A tyrosine stands out from one helix of the target, a RelE/ParE family toxin of a type II toxin-antitoxin system from Verrucomicrobiota. An 83-residue minibinder lies across this helical face. Nothing here was measured: all structures and outcomes are computational predictions.

Target sequence: MDRRLVWTEKASGDIEATVRYIARRDPGAAARMGLGIYDRAQILLTQPEAGTILDEQRDGGWRKLIFRRWKIVYAIRGDAVIVGRVWPAAMGEADMQTPL

Starting binder: NKAIEELRAKVYEFKEKAKKRKKTFDMVKEIIKDFDKEDDISLFEKLAYTLLRLKIKFSQQGDEELAKEAKELIIELIEIEDQ

Backbone model:
């Protein structure tokens, strides 16, 4: 059964901002980081529960998957894995009530 | 650099490849418009950013073949830097 990875507008914007910031100083590192974030998230197509629960107080089952210094914040919805945010790992908890 | 210019040309090819679906075509047009902006950003930096945007947006729209093509171009860009 094929699962889909869906990147919300907020998640896409998070990656774009990250890549643009890095690219101003090191375009090659930016390409590697952006592709790396994307490739890391692909594991969720076969291991959707690989990430840990983001906030146990919140319904909806948001999870986080760590890649280098980033949190890939996602939820499982039927046959889709929805990536809602991509945050620096050192930053505080994101507001996941309305990730989109 | 000839390899970099070839990647630049491939960015523009996505418009033609996206014509099957109006939503996809309109999205590619906007990304290329942004890519074409006259600025001080190096071609390498613009390619890295633009190809990643294309990869993500194609995946969001379910255009998996186009998403795969954009990813392959990102890999080519990284390999050019390693030379």
């Amino acid at each position: 059964m094929d699962r889909r990875l869906v990147w919300t507008e907020k998640a896409s914007g998070d990656i774009e901002a990250t890549v643009r910031y890095i690219a101003r100083r090191d375009p090659g590192a930016a390409a590697r980081m952006g592709l790396g974030i994307y490739d890391r998230a692909q594991i969720l197509l076969t291991q959707p529960e690989a990430g840990t629960i983001l906030d146990e107080q919140r319904d909806g089952g948001w999870r986080k998957l760590i890649f280098r210094r980033w949190k890939i914040v996602y939820a499982i919805r039927g046959d889709a894995v929805i990536v809602g945010r991509v945050w620096p790992a050192a930053m505080g908890e994101a507001d996941m009530q309305t990730p989109l | 650099n000839k390899a970099i210019e070839e990647l630049r040309a491939k960015v523009y090819e996505f418009k033609e490849k996206a014509k099957k679906r109006k939503k996809t075509f309109d999205m590619v047009k906007e990304i290329i418009k942004d890519f074409d902006k006259e600025d001080d950003i190096s071609l390498f930096e613009k390619l890295a950013y633009t190809l990643l945007r294309l990869k993500i947006k194609f995946s969001q729209q379910g255009d998996e073949e186009l998403a795969k093509e954009a990813k392959e171009l990102i890999i080519e860009l990284i390999e050019i830097e390693d030379q």

Each step mutates the binder and is compared with the best design so far.

## Step 1: Gln60Lys + Glu81Ser + Asp82Trp

Binder Gln60 hydrogen-bonds to the target's Ser12 and Trp7 backbone, while Glu81 and Asp82 form salt bridges with target Arg32. With all three replaced, computed binding goes down. The variant has no reliable placement on the target, so the lost polar pairings are only a possible cause.

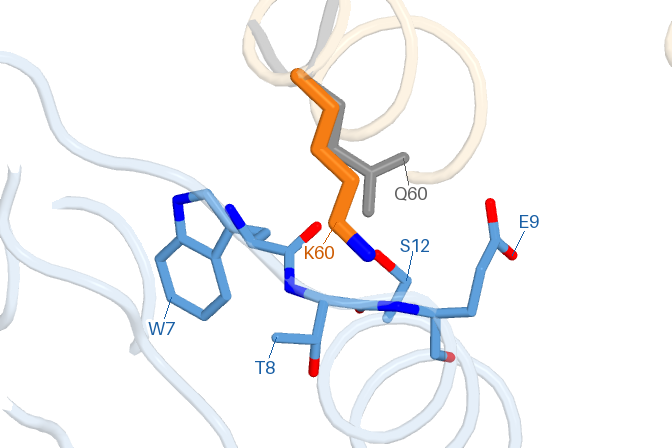
Gln60Lys, overlaid on the earlier pose near target Trp7 and Ser12, with the old side chain gray, the new one orange and target residues blue. In every panel, a dashed line is a polar contact in that particular model; the description keeps to bonds found in a majority of the models.

## Step 2: Lys55Leu

Lys55, on the binder's third helix, rests against target Tyr38. Leucine is predicted to boost binding greatly and is carried forward. It touches the same tyrosine, probably offering the ring a better nonpolar partner without a charge to accommodate.

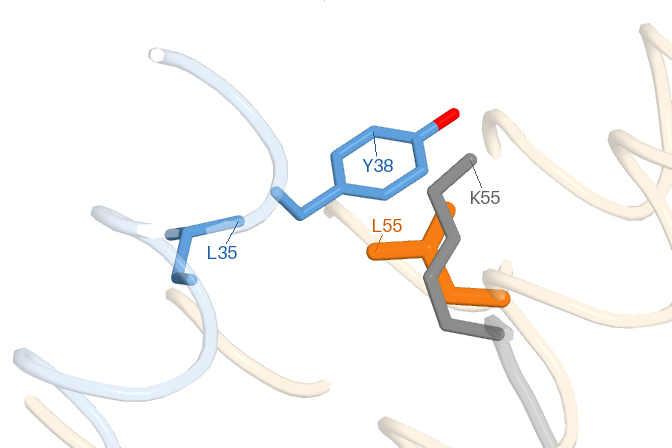
Lys55Leu beside target Leu35 and Tyr38.

## Step 3: Leu52Trp + Leu55Phe + Ser59Leu

Binder Leu52 touches target Ile15 and Gly34, Leu55 meets Tyr38, and Ser59 hydrogen-bonds to that tyrosine. Computed binding goes down, and the set is dropped. Trp52 additionally reaches target Val19 and Leu35, and Phe55 and Leu59 both contact Tyr38, but the serine's hydrogen bond is gone and binder Gln60 leaves target Trp7. The combined bulk may unsettle the helix, though no single mutation can be blamed.

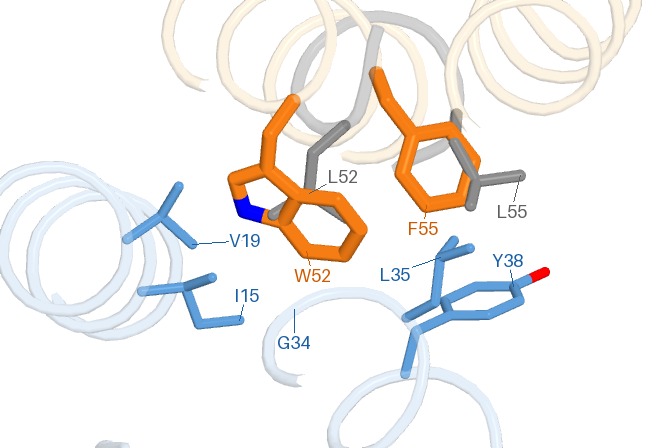
Leu52Trp and Leu55Phe near target Ile15, Gly34 and Tyr38.

## Step 4: Leu55Ser

Leu55 lies against the target's Tyr38. Serine here is predicted to diminish binding sharply, so leucine stays. The short polar side chain hardly reaches the ring, which suggests that this position needs a sizeable nonpolar surface.

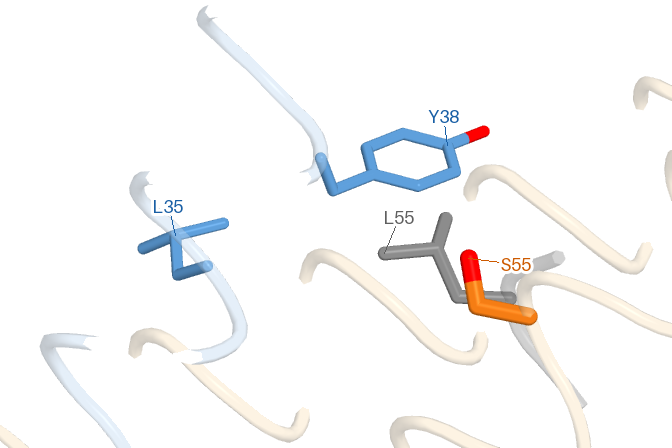
Leu55Ser beside target Leu35 and Tyr38.

## Step 5: Phe44Tyr

Binder Phe44 covers target Pro27 and Gly28. Computed binding holds steady with tyrosine, which is not adopted. The ring keeps both contacts, and its hydroxyl apparently adds nothing.

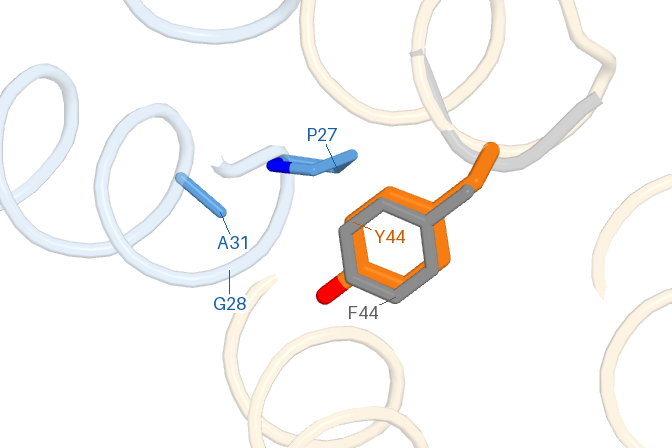
Phe44Tyr over target Pro27 and Gly28.

## Step 6: Ile78Tyr

Ile78, on the binder's fourth helix, touches target Ala31 and Arg32. The mutation leaves predicted binding about level, and isoleucine remains. Tyrosine keeps those partners and extends to target Gly28, so there seems to be room for a ring but little reward.

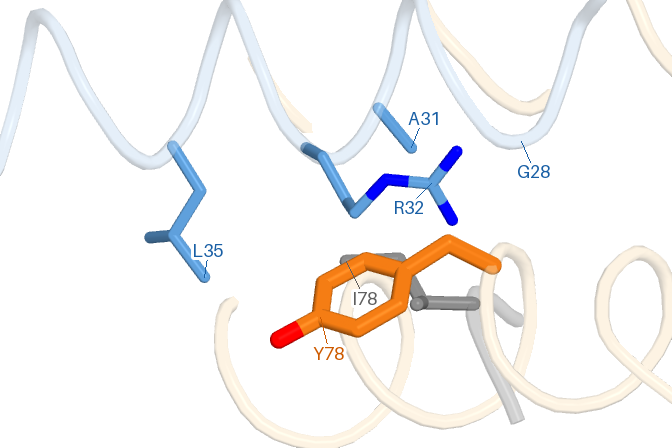
Ile78Tyr near target Gly28, Ala31 and Arg32.

## Step 7: Glu45Asn

Binder Glu45 sits against target Ala23. Asparagine makes no real difference to computed binding and is set aside. It keeps that contact, suggesting that the charge is dispensable. A salt bridge also appears between binder Glu38 and target Arg20, without net benefit.

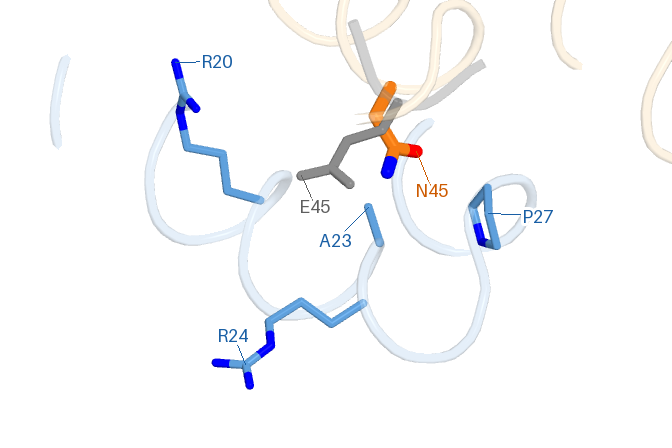
Glu45Asn near target Arg20 and Ala23.

## Step 8: Arg53Trp

Binder Arg53 lies along target Glu16. Predicted binding is essentially unchanged, so arginine stays. Tryptophan touches target Ser12 instead, while binder Tyr49 takes up contact with Glu16, perhaps compensating.

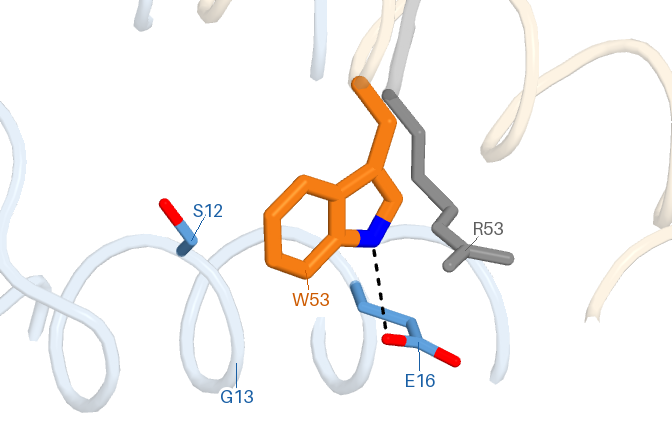
Arg53Trp near target Ser12 and Glu16.

## Step 9: Gln60His

Binder Gln60 leans on target Trp7 and hydrogen-bonds to its backbone. With histidine, computed binding stays where it was, and glutamine is retained. The new ring trades those interactions for contact with target Val6, so this hydrogen bond appears replaceable.

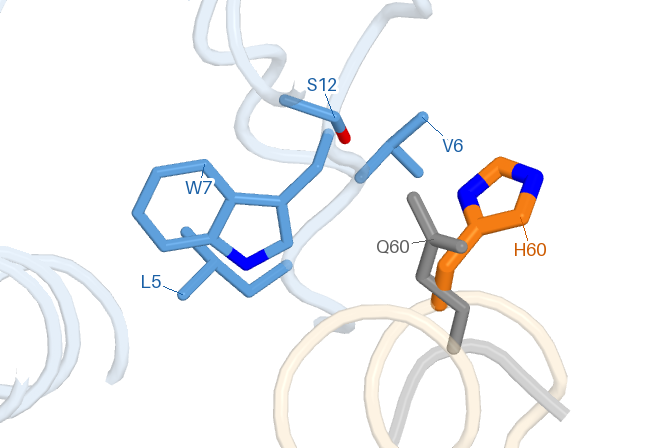
Gln60His beside target Val6 and Trp7.

## Step 10: Leu52Ile

Binder Leu52 contacts target Ile15 and Gly34. Computed binding goes up substantially, making this the best design so far. Isoleucine stays on Gly34 but exchanges Ile15 for Val19. Nearby, binder Ala48 gains contact with target Pro27, and binder Glu45 with target Arg24. The two side chains are isomers, so shape is the likely cause: branching closer to the backbone may seat the helix better.

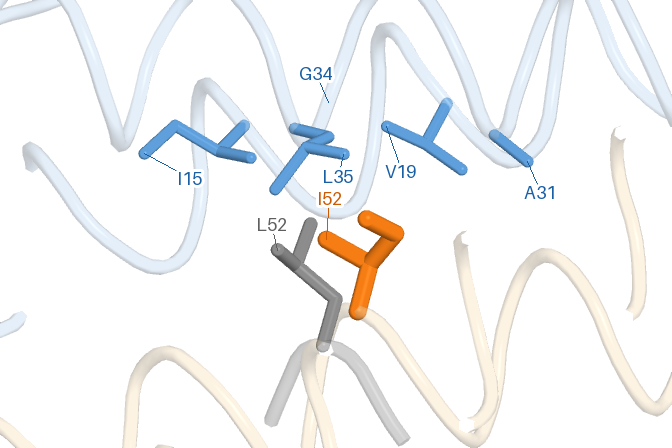
Leu52Ile among target Ile15, Val19 and Gly34.

## Step 11: Tyr49Gln + Ile56Leu + Gly62Gln

Binder Tyr49 touches target Glu16 and Arg20, and Ile56 sits among target Trp7, Ser12, Ile15 and Tyr38. Gly62, in a binder loop, has no lasting contact. Together the mutations are predicted to boost binding, and all are carried forward.

Gln49 keeps Arg20, Leu56 keeps all its partners except Tyr38, and Gln62 hydrogen-bonds to the backbone of target Leu5. Hydrogen bonds also return from binder Ser59 to target Tyr38 and from binder Gln60 to target Ser12. These polar links may help, but the credit cannot be divided.

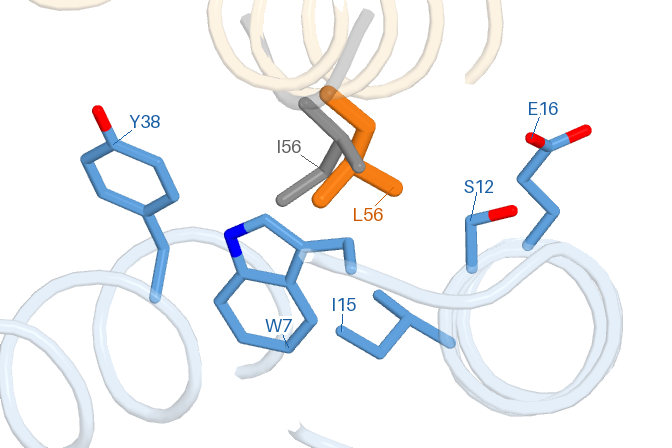
Ile56Leu among target Trp7, Ser12, Ile15 and Tyr38.

## Step 12: Leu56Asn + Ile78Val + Glu81Asn

Binder Leu56 touches target Trp7, Ser12 and Ile15, Ile78 meets Ala31 and Arg32, and Glu81 hydrogen-bonds to the Gly28 backbone. The combination is predicted to diminish binding and is discarded. Asn56 hydrogen-bonds to target Ser12 and Glu16 but abandons Trp7 and Ile15. Val78 keeps its contacts, while Asn81 loses the backbone bond. Lost nonpolar packing at 56 is a plausible cause, though it is not tested alone.

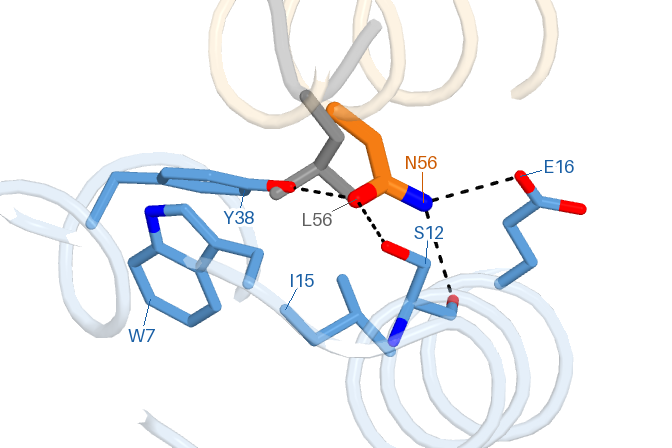
Leu56Asn near target Trp7, Ser12, Ile15 and Glu16.

## Step 13: Glu45Gln

Binder Glu45 now touches target Ala23 and Arg24. Computed binding is little changed by glutamine, which is not kept. It contacts target Ala23 and Pro27, and like asparagine earlier, it implies that a neutral polar residue serves equally well.

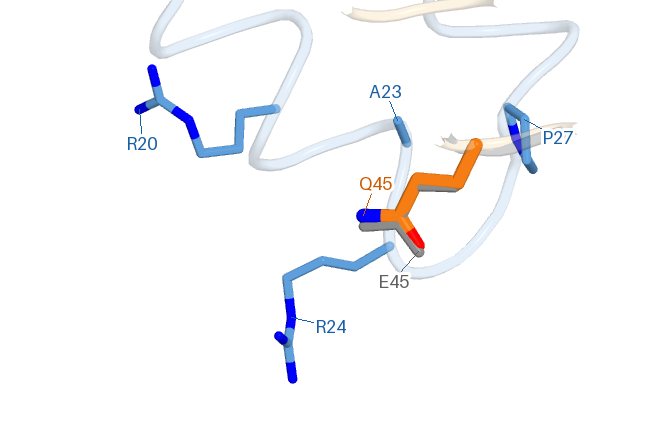
Glu45Gln near target Ala23, Arg24 and Pro27.

## Step 14: Ala48Gly

Binder Ala48 rests on target Pro27. Computed binding goes down steeply with glycine, so alanine stays. Position 48 no longer holds a contact, and binder Glu45 loses target Arg24. The methyl group probably fills a small gap, and glycine's flexibility may also weaken the helix.

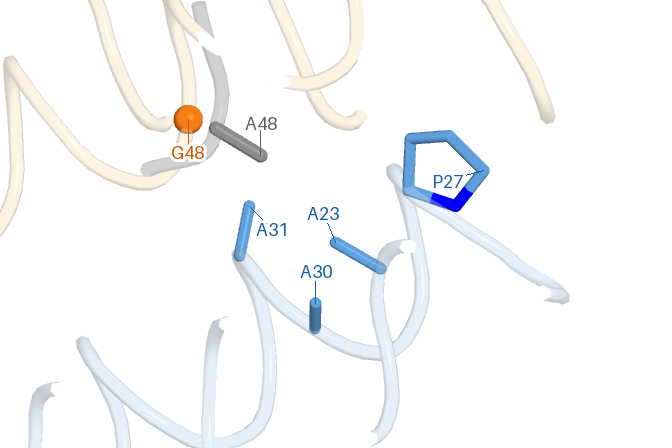
Ala48Gly beside target Pro27 and Ala31.

## Step 15: Ser59Met

Binder Ser59 hydrogen-bonds to target Tyr38. Methionine is predicted to diminish binding and is rejected. It touches target Trp7 and Tyr38 but gives up that bond, and binder Gln60 loses its bond to the Trp7 backbone. Both losses also accompanied leucine at 59 in step 3, suggesting that a small polar residue fits best.

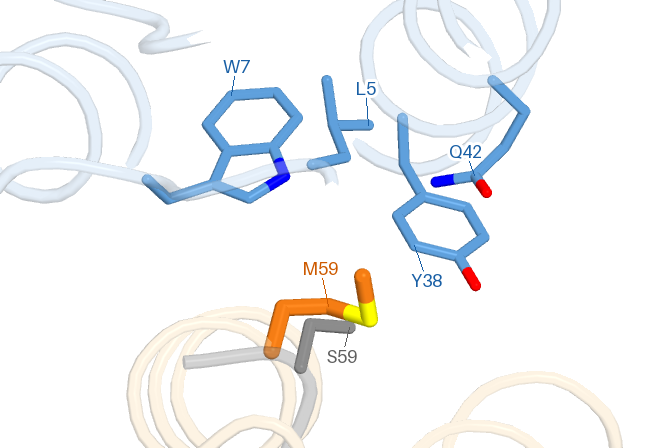
Ser59Met near target Trp7 and Tyr38.

## Step 16: Gln62Lys

Binder Gln62 hydrogen-bonds to the backbone of target Leu5. With lysine, computed binding is much the same, and glutamine remains. Lysine loses the bond and sits near the like charge of target Arg4. The contacts do not explain why this costs so little.

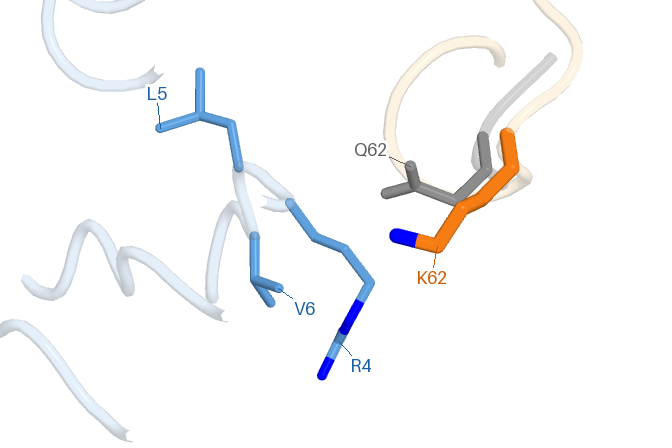
Gln62Lys near target Arg4 and Leu5.

## The resulting design

The best design overall comes from step 11 and carries Tyr49Gln + Leu52Ile + Lys55Leu + Ile56Leu + Gly62Gln. Its interface is modelled confidently, and its computed binding is far above that of the start.

Final binder: NKAIEELRAKVYEFKEKAKKRKKTFDMVKEIIKDFDKEDDISLFEKLAQTLIRLLLKFSQQQDEELAKEAKELIIELIEIEDQ

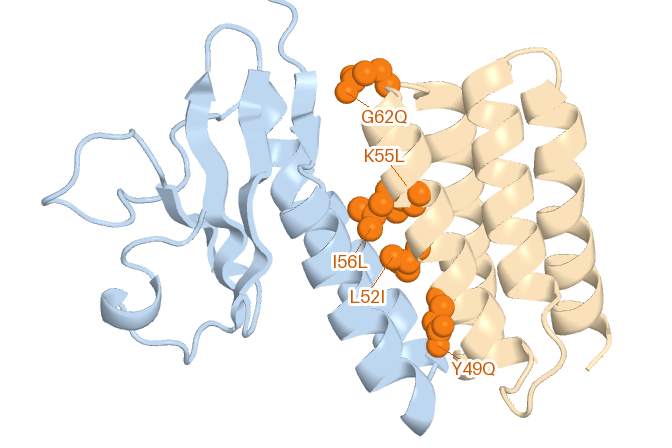
The final complex, with the target pale blue, the binder pale orange and side chains that differ from the start as orange spheres.

## What this target wants

The predictions favor a well-fitted nonpolar stripe along the binder's third helix: alanine at 48 on target Pro27, isoleucine at 52 against target Val19 and Gly34, and leucine at 55 on target Tyr38. Leucine at 56, against target Trp7 and Ile15, continues the stripe, though its support comes only from combined mutations. At 59 they favor a serine that can hydrogen-bond to Tyr38.

Around this core, binder Ile74 and Ile78 cover target Ala31, and binder Lys57, Lys71 and Asp82 pair with target Glu9, Asp39 and Arg32, respectively, though these salt bridges are not tested individually. Binder positions 44, 45, 53, 60, 62 and 78 tolerate the single mutations tried.

The predictions argue against glycine at 48, lysine or serine at 55, and a long nonpolar side chain at 59. Less directly, they disfavor a polar residue at 56, enlarging 52, 55 and 59 together, and replacing the polar contacts at 60, 81 and 82 all at once.